Antibody Fv edits at the N-terminal surface of profilin

The surface of profilin covered by this antibody Fv took in the N-terminus and first helix, a neighbouring strand and the C-terminal tyrosine. All structures and effects on binding described here came from a structure prediction model, and none was measured in the laboratory.

Profilin sequence: MSWQAYVDTSLVATGHIDKGAIVSAAGDSAWATSADFQLKPEEMKAISSIVSENKAAIDKAFAEGLYIGGERYVLTRVEGRSLYARAGRLGVAVAKTTQAIVVGHHGEAQVAGNATSTVEALADYLIGQGY

Starting Fv: VH: QVQLVQSGAEVKKPGSSVKVSCKASGYFYPGDAISWVRQAPGQGLEWIGGIFYDSRLTNYNAKFQGRVTITVDKSTTTAYMELSSLRSEDTAVYFCARSGGYEYEGAMDVWGQGTTVTVSS VL: DIQMTQSPSSLSASVGDRVTITCKASQSVYSYLAWYQQKPGKAPKFLIYAASSRASGVPDRFSGSGSGTDFTLTISSLQPEDFATYFCQQAVTLRDTFGQGTKLEIK

Numbering is sequential along each chain. Antibody residues carry VH or VL, and all others belong to profilin. Each candidate was made from the best design so far, called the reference, and compared with it.

The first candidate combined VH Ala33 to Leu, VH Asp54 to Glu and VH Ser99 to Gly, and was expected to be a much weaker binder. VH Ala33 and VH Asp54 had grazed Met1 and Ser29 respectively, while VH Ser99 had rested against Met1. The variant could not be placed reliably. Leucine may have crowded Met1, but no edit was isolated.

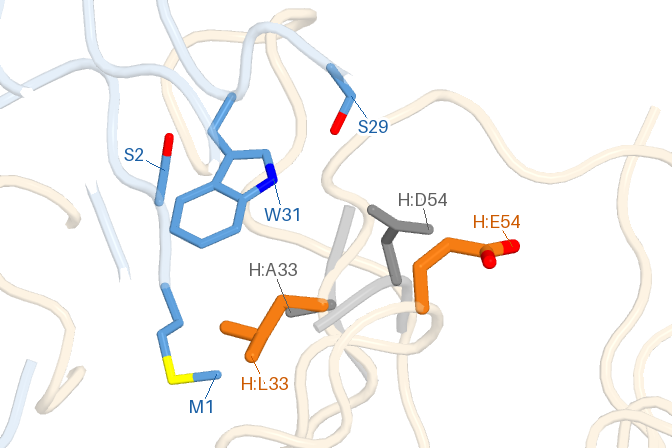
VH Asp54 to Glu and VH Ala33 to Leu are overlaid on the earlier pose near Met1, Ser2, Ser29 and Trp31, with old side chains gray, new ones orange and profilin residues blue. The close-ups each come from a single predicted structure, whose polar contacts are dashed; only those that persist from model to model count as bonds in the text.

With VH Ser99 to Glu and VH Tyr102 to Arg, both in CDR-H3, the modelled interaction stayed about the same. The glutamate hydrogen-bonded to the Met1 backbone, while the arginine gave up the tyrosine's faint contact with Gln4 and Thr33. A backbone hydrogen bond between VH Gly106 and Met1 also disappeared, perhaps cancelling the gain. Neither edit was kept.

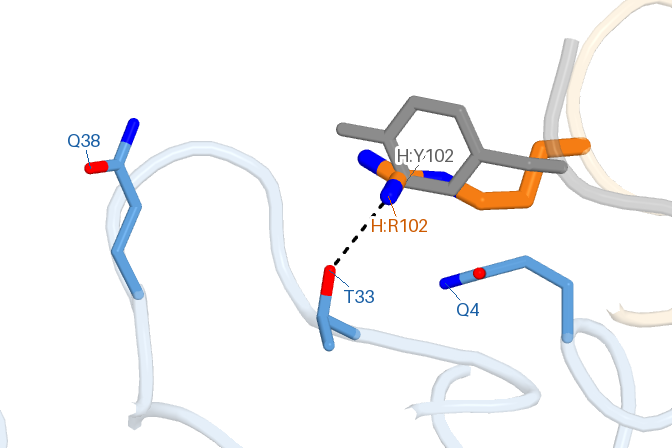
VH Tyr102 to Arg is shown with Gln4, Thr33 and Gln38.

VH Thr58 to Tyr, in CDR-H2, was predicted to be harmful and was set aside. Threonine had only brushed Tyr131, whereas the new residue hydrogen-bonded to it through its backbone. However, VH Asn59 lost its own bond to Tyr131, VH Phe52 its packing against Ser2, and VH Ser99 its packing against Met1. Those losses probably outweighed the new bond.

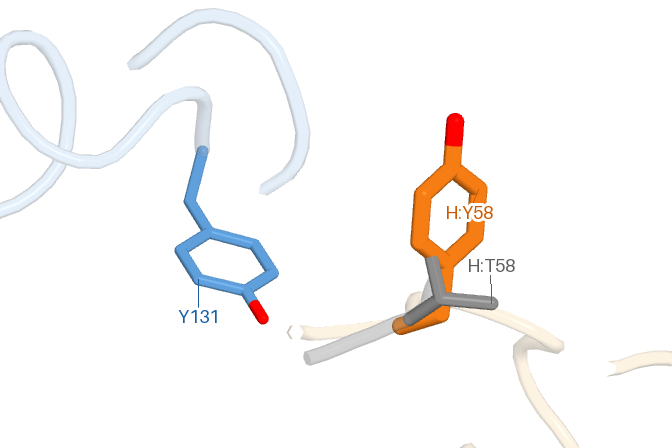
VH Thr58 to Tyr is shown beside Tyr131.

VH Gly100 to Pro made the modelled interaction stronger, and this candidate became the reference. Neither residue at this CDR-H3 position had a lasting contact with profilin. Elsewhere, VH Ala33 settled against Met1 and VH Glu105 no longer sat near the similarly charged Asp8, although VH Leu57 lost contact with Trp3. Proline restricts a backbone that glycine leaves flexible, so it may have favored a better-fitting loop shape.

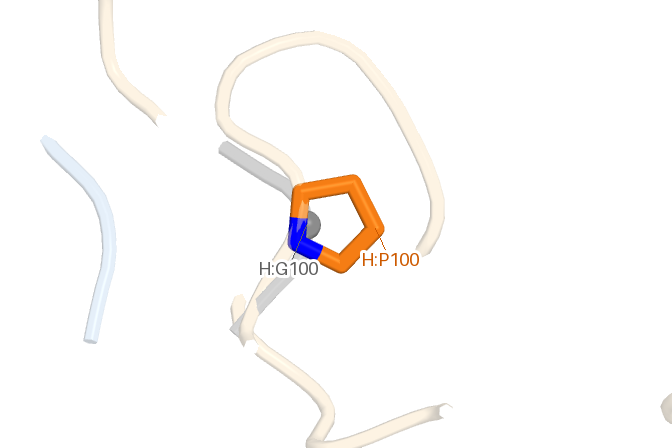
VH Gly100 to Pro is shown, with no profilin residue close enough to draw.

The candidate carrying VH Leu57 to Ser was expected to bind far more weakly. This CDR-H2 leucine had lain against Trp31 and Gln99, and with serine no dependable complex emerged. A small polar side chain presumably could not replace the nonpolar surface covering the tryptophan, and leucine stayed.

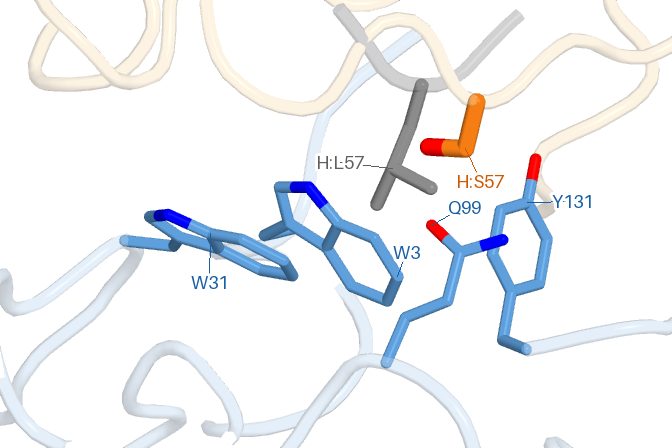
VH Leu57 to Ser is shown among Trp3, Trp31, Gln99 and Tyr131.

VL Leu94 to Met, in CDR-L3, was predicted to be harmless but no improvement, leaving the reference unchanged. Leucine had nestled among Met1, Ser2, Trp3, Tyr6 and Tyr131, and methionine kept all but Tyr131. VH Leu57 picked up Trp3 and Tyr131, and VH Asp54 bonded to Ser29, while CDR-H3 lost hydrogen bonds to Met1 and Ser2. The two similarly sized hydrophobic side chains seemed to suit this site about equally.

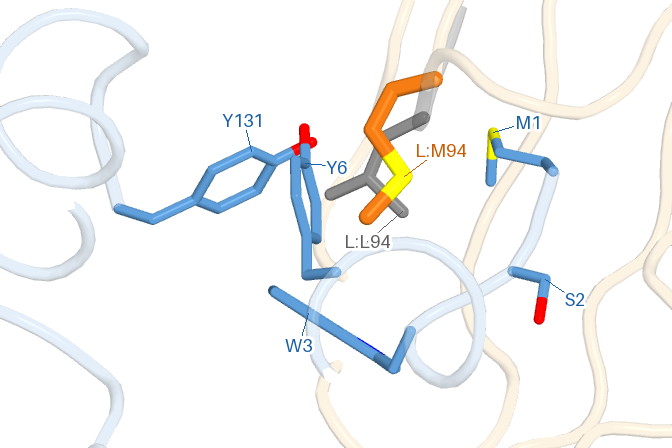
VL Leu94 to Met is shown among Met1, Ser2, Trp3, Tyr6 and Tyr131.

Pairing VH Pro30 to Glu with VL Leu94 to Met was predicted to be helpful, and both edits were carried forward. In CDR-H1, where proline had made no stable contact, glutamate hydrogen-bonded to Ser29. The methionine retained all of leucine's partners and added a backbone hydrogen bond to Tyr6. VH Trp47 also met Met1, and the VH Thr58 backbone bonded to Tyr131. Since methionine alone had been neutral, the gain likely came from the glutamate or from the combination.

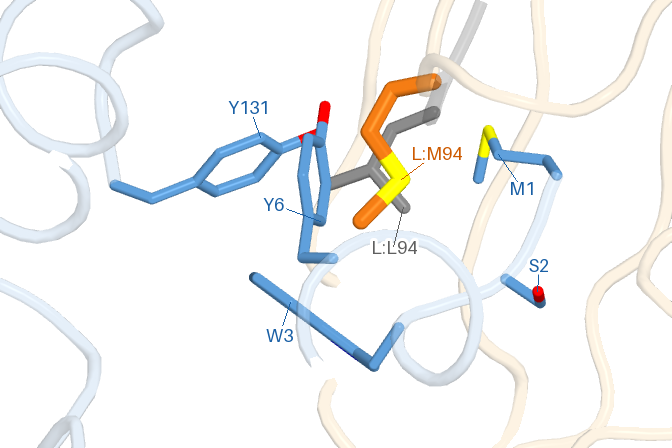
VL Leu94 to Met is drawn with Met1, Ser2, Trp3, Tyr6 and Tyr131.

After VL Met94 to Trp, the modelled interaction became much weaker. Methionine had fitted between the N-terminal residues, Tyr6 and Tyr131, but the tryptophan variant had no trustworthy placement. A site that accepted leucine and methionine was probably too tight for a rigid double ring. Methionine was retained.

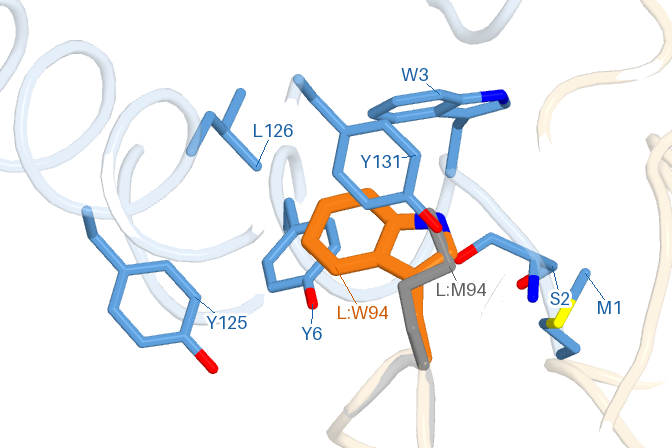
VL Met94 to Trp is overlaid on the earlier pose near Met1, Trp3, Tyr6, Tyr125, Leu126 and Tyr131.

VH Gly106 to Leu together with VL Tyr32 to Asn was predicted to be very harmful, and both were dropped. The CDR-L1 tyrosine had covered Ala5, Asp8 and Thr9 on the helix and hydrogen-bonded to Asp8, while the CDR-H3 glycine had skimmed Met1 and Ser2. The new arrangement was too uncertain to read. Losing the ring, adding bulk by the N-terminus, or both could have been responsible.

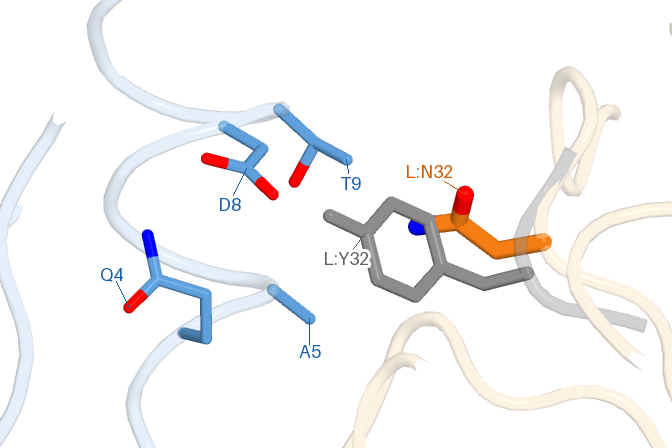
VL Tyr32 to Asn is overlaid on the earlier pose beside Gln4, Ala5, Asp8 and Thr9.

VH Asp54 to Phe gave a candidate expected to be a stronger binder, which became the reference. Neither side chain at this CDR-H2 position engaged profilin consistently. VH Glu30, however, switched its hydrogen bond from Ser29 to Trp31 and pressed against both. The benefit looked indirect: removing a nearby negative charge may have let the glutamate settle there.

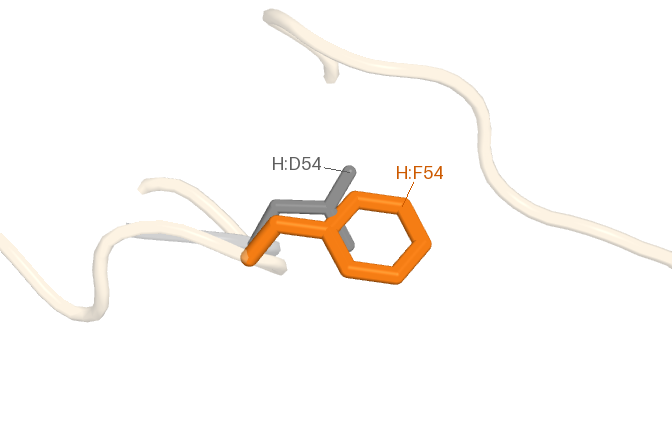
VH Asp54 to Phe is shown, with no profilin residue within drawing range.

The modelled interaction was essentially unchanged by VH Thr58 to Tyr with VL Val92 to Ile, and neither was adopted. VH position 58 kept its backbone bond to Tyr131, which needs no particular side chain. In CDR-L3, isoleucine leaned on Thr9 as valine had, its extra carbon apparently adding little.

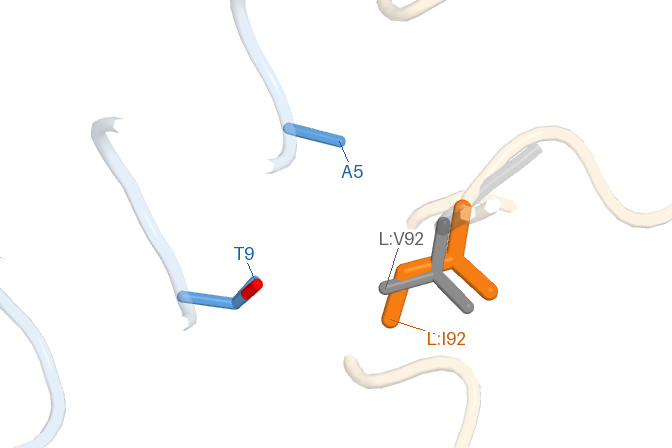
VL Val92 to Ile is shown next to Ala5 and Thr9.

A candidate with VH Ala33 to Val and VH Ile51 to Tyr was expected to be a far weaker binder and was discarded. Valine still sat against Met1, and tyrosine, like isoleucine, scarcely reached it. VH Asn59 gained contact with Met1, but VH Phe52 came away from Ser2, and VH Tyr102 lost its packing and hydrogen bond with Ala32. Extra bulk at either position may have displaced the surrounding loops.

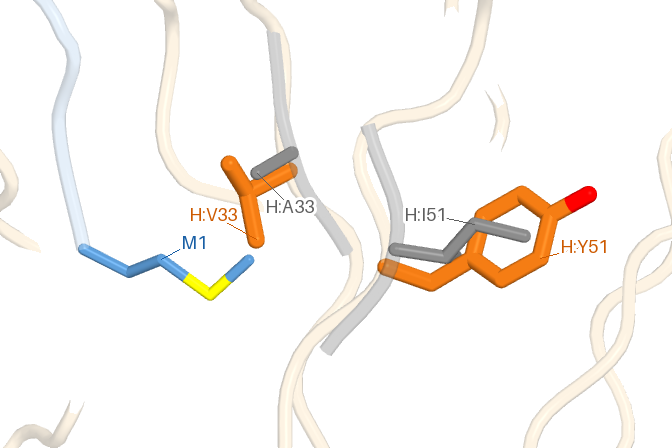
VH Ala33 to Val and VH Ile51 to Tyr are shown with Met1.

Combining VH Leu57 to Trp with VH Ser99 to Phe weakened the modelled interaction greatly, so the reference stood. The leucine had spanned Trp31, Gln99 and Tyr131, and the serine had lightly touched Met1. No credible binding geometry was found afterwards. Either large ring might have overfilled its space, but their effects could not be separated.

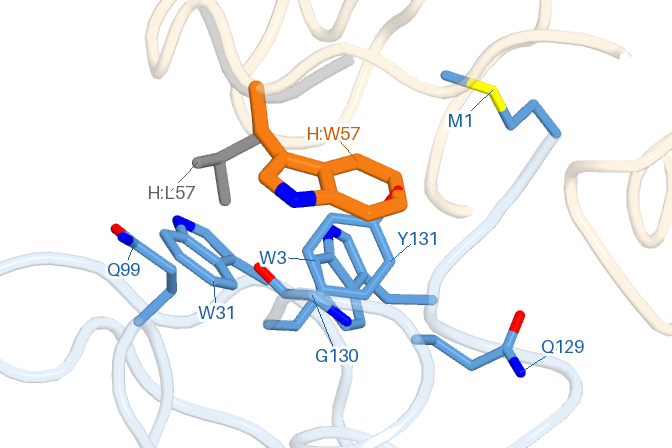
VH Leu57 to Trp is overlaid on the earlier pose near Met1, Trp3, Trp31, Gln99 and Tyr131.

VH Arg56 to Glu was predicted to be harmless, without benefit, and was not retained. Neither residue held a contact with profilin, which may explain why this CDR-H2 position tolerated a charge reversal.

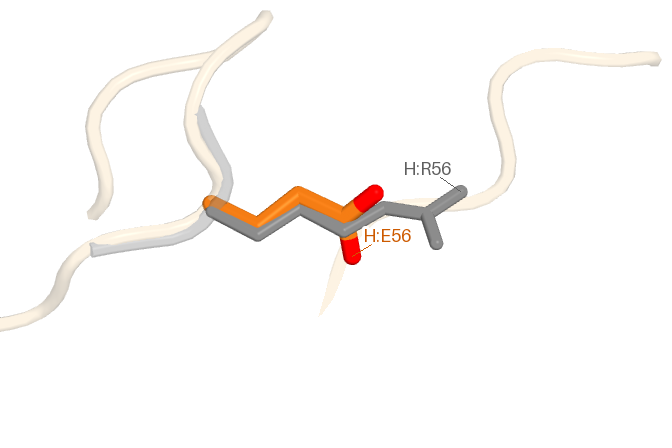
VH Arg56 to Glu is shown, with no profilin residue near enough to appear.

Together, VH Arg56 to Glu, VH Thr58 to Tyr and VH Glu105 to Tyr were predicted to be helpful, and all were kept. VH Glu56 stayed clear of profilin, and VH Tyr58 preserved the backbone bond to Tyr131. VH Tyr105 just reached Asp8, where glutamate had made no lasting contact, and VL Tyr32 gained hydrogen bonds to the backbone of Gln4 and Ala5. Removing an acid near Asp8 plausibly eased the approach to the helix. The other two edits had brought no gain earlier, but VH Glu105 to Tyr was never tried alone, so credit belonged to the set.

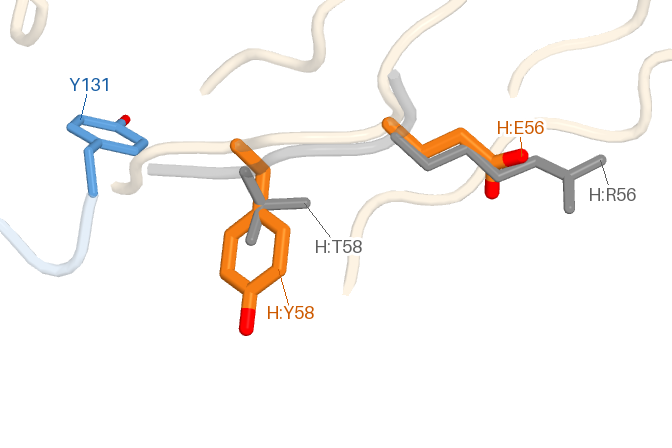
VH Thr58 to Tyr and VH Arg56 to Glu are shown with Tyr131.

That candidate was the best overall and was expected to be a much stronger binder than the start. It carried Glu30, Phe54, Glu56, Tyr58, Pro100 and Tyr105 in VH, and Met94 in VL.

Final Fv: VH: QVQLVQSGAEVKKPGSSVKVSCKASGYFYEGDAISWVRQAPGQGLEWIGGIFYFSELYNYNAKFQGRVTITVDKSTTTAYMELSSLRSEDTAVYFCARSPGYEYYGAMDVWGQGTTVTVSS VL: DIQMTQSPSSLSASVGDRVTITCKASQSVYSYLAWYQQKPGKAPKFLIYAASSRASGVPDRFSGSGSGTDFTLTISSLQPEDFATYFCQQAVTMRDTFGQGTKLEIK

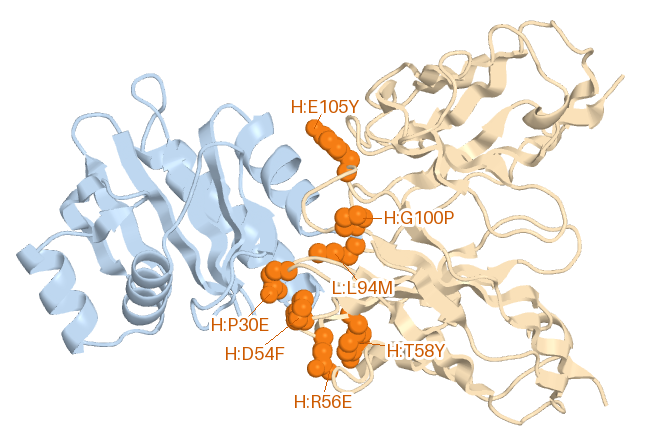
The whole final complex is shown with profilin pale blue, the Fv pale orange and side chains that differ from the start as orange spheres.

The predictions favored a close, mostly hydrophobic fit around profilin's N-terminus, made by VH Trp47, VH Phe52 and methionine or leucine at VL position 94, with VL Asp96 bonding to the Met1 backbone. They favored leucine at VH position 57 against Trp3, Trp31, Gln99 and Tyr131, and hydrogen bonds to Tyr131 from VH Asn59 and the backbone of VH position 58. VH Glu30 and VH Tyr102 supplied packing and hydrogen bonds around Trp31, while VL Tyr30 and VL Tyr32 laid aromatic rings on the helix. Away from direct contact, they preferred VH Pro100 and VH Phe54, and possibly no acid near Asp8. They argued against serine at VH position 57 and tryptophan at VL position 94. Less certainly, because the edits came in groups, they also argued against losing VL Tyr32 or adding hydrophobic bulk at VH positions 33, 51, 57, 99 and 106.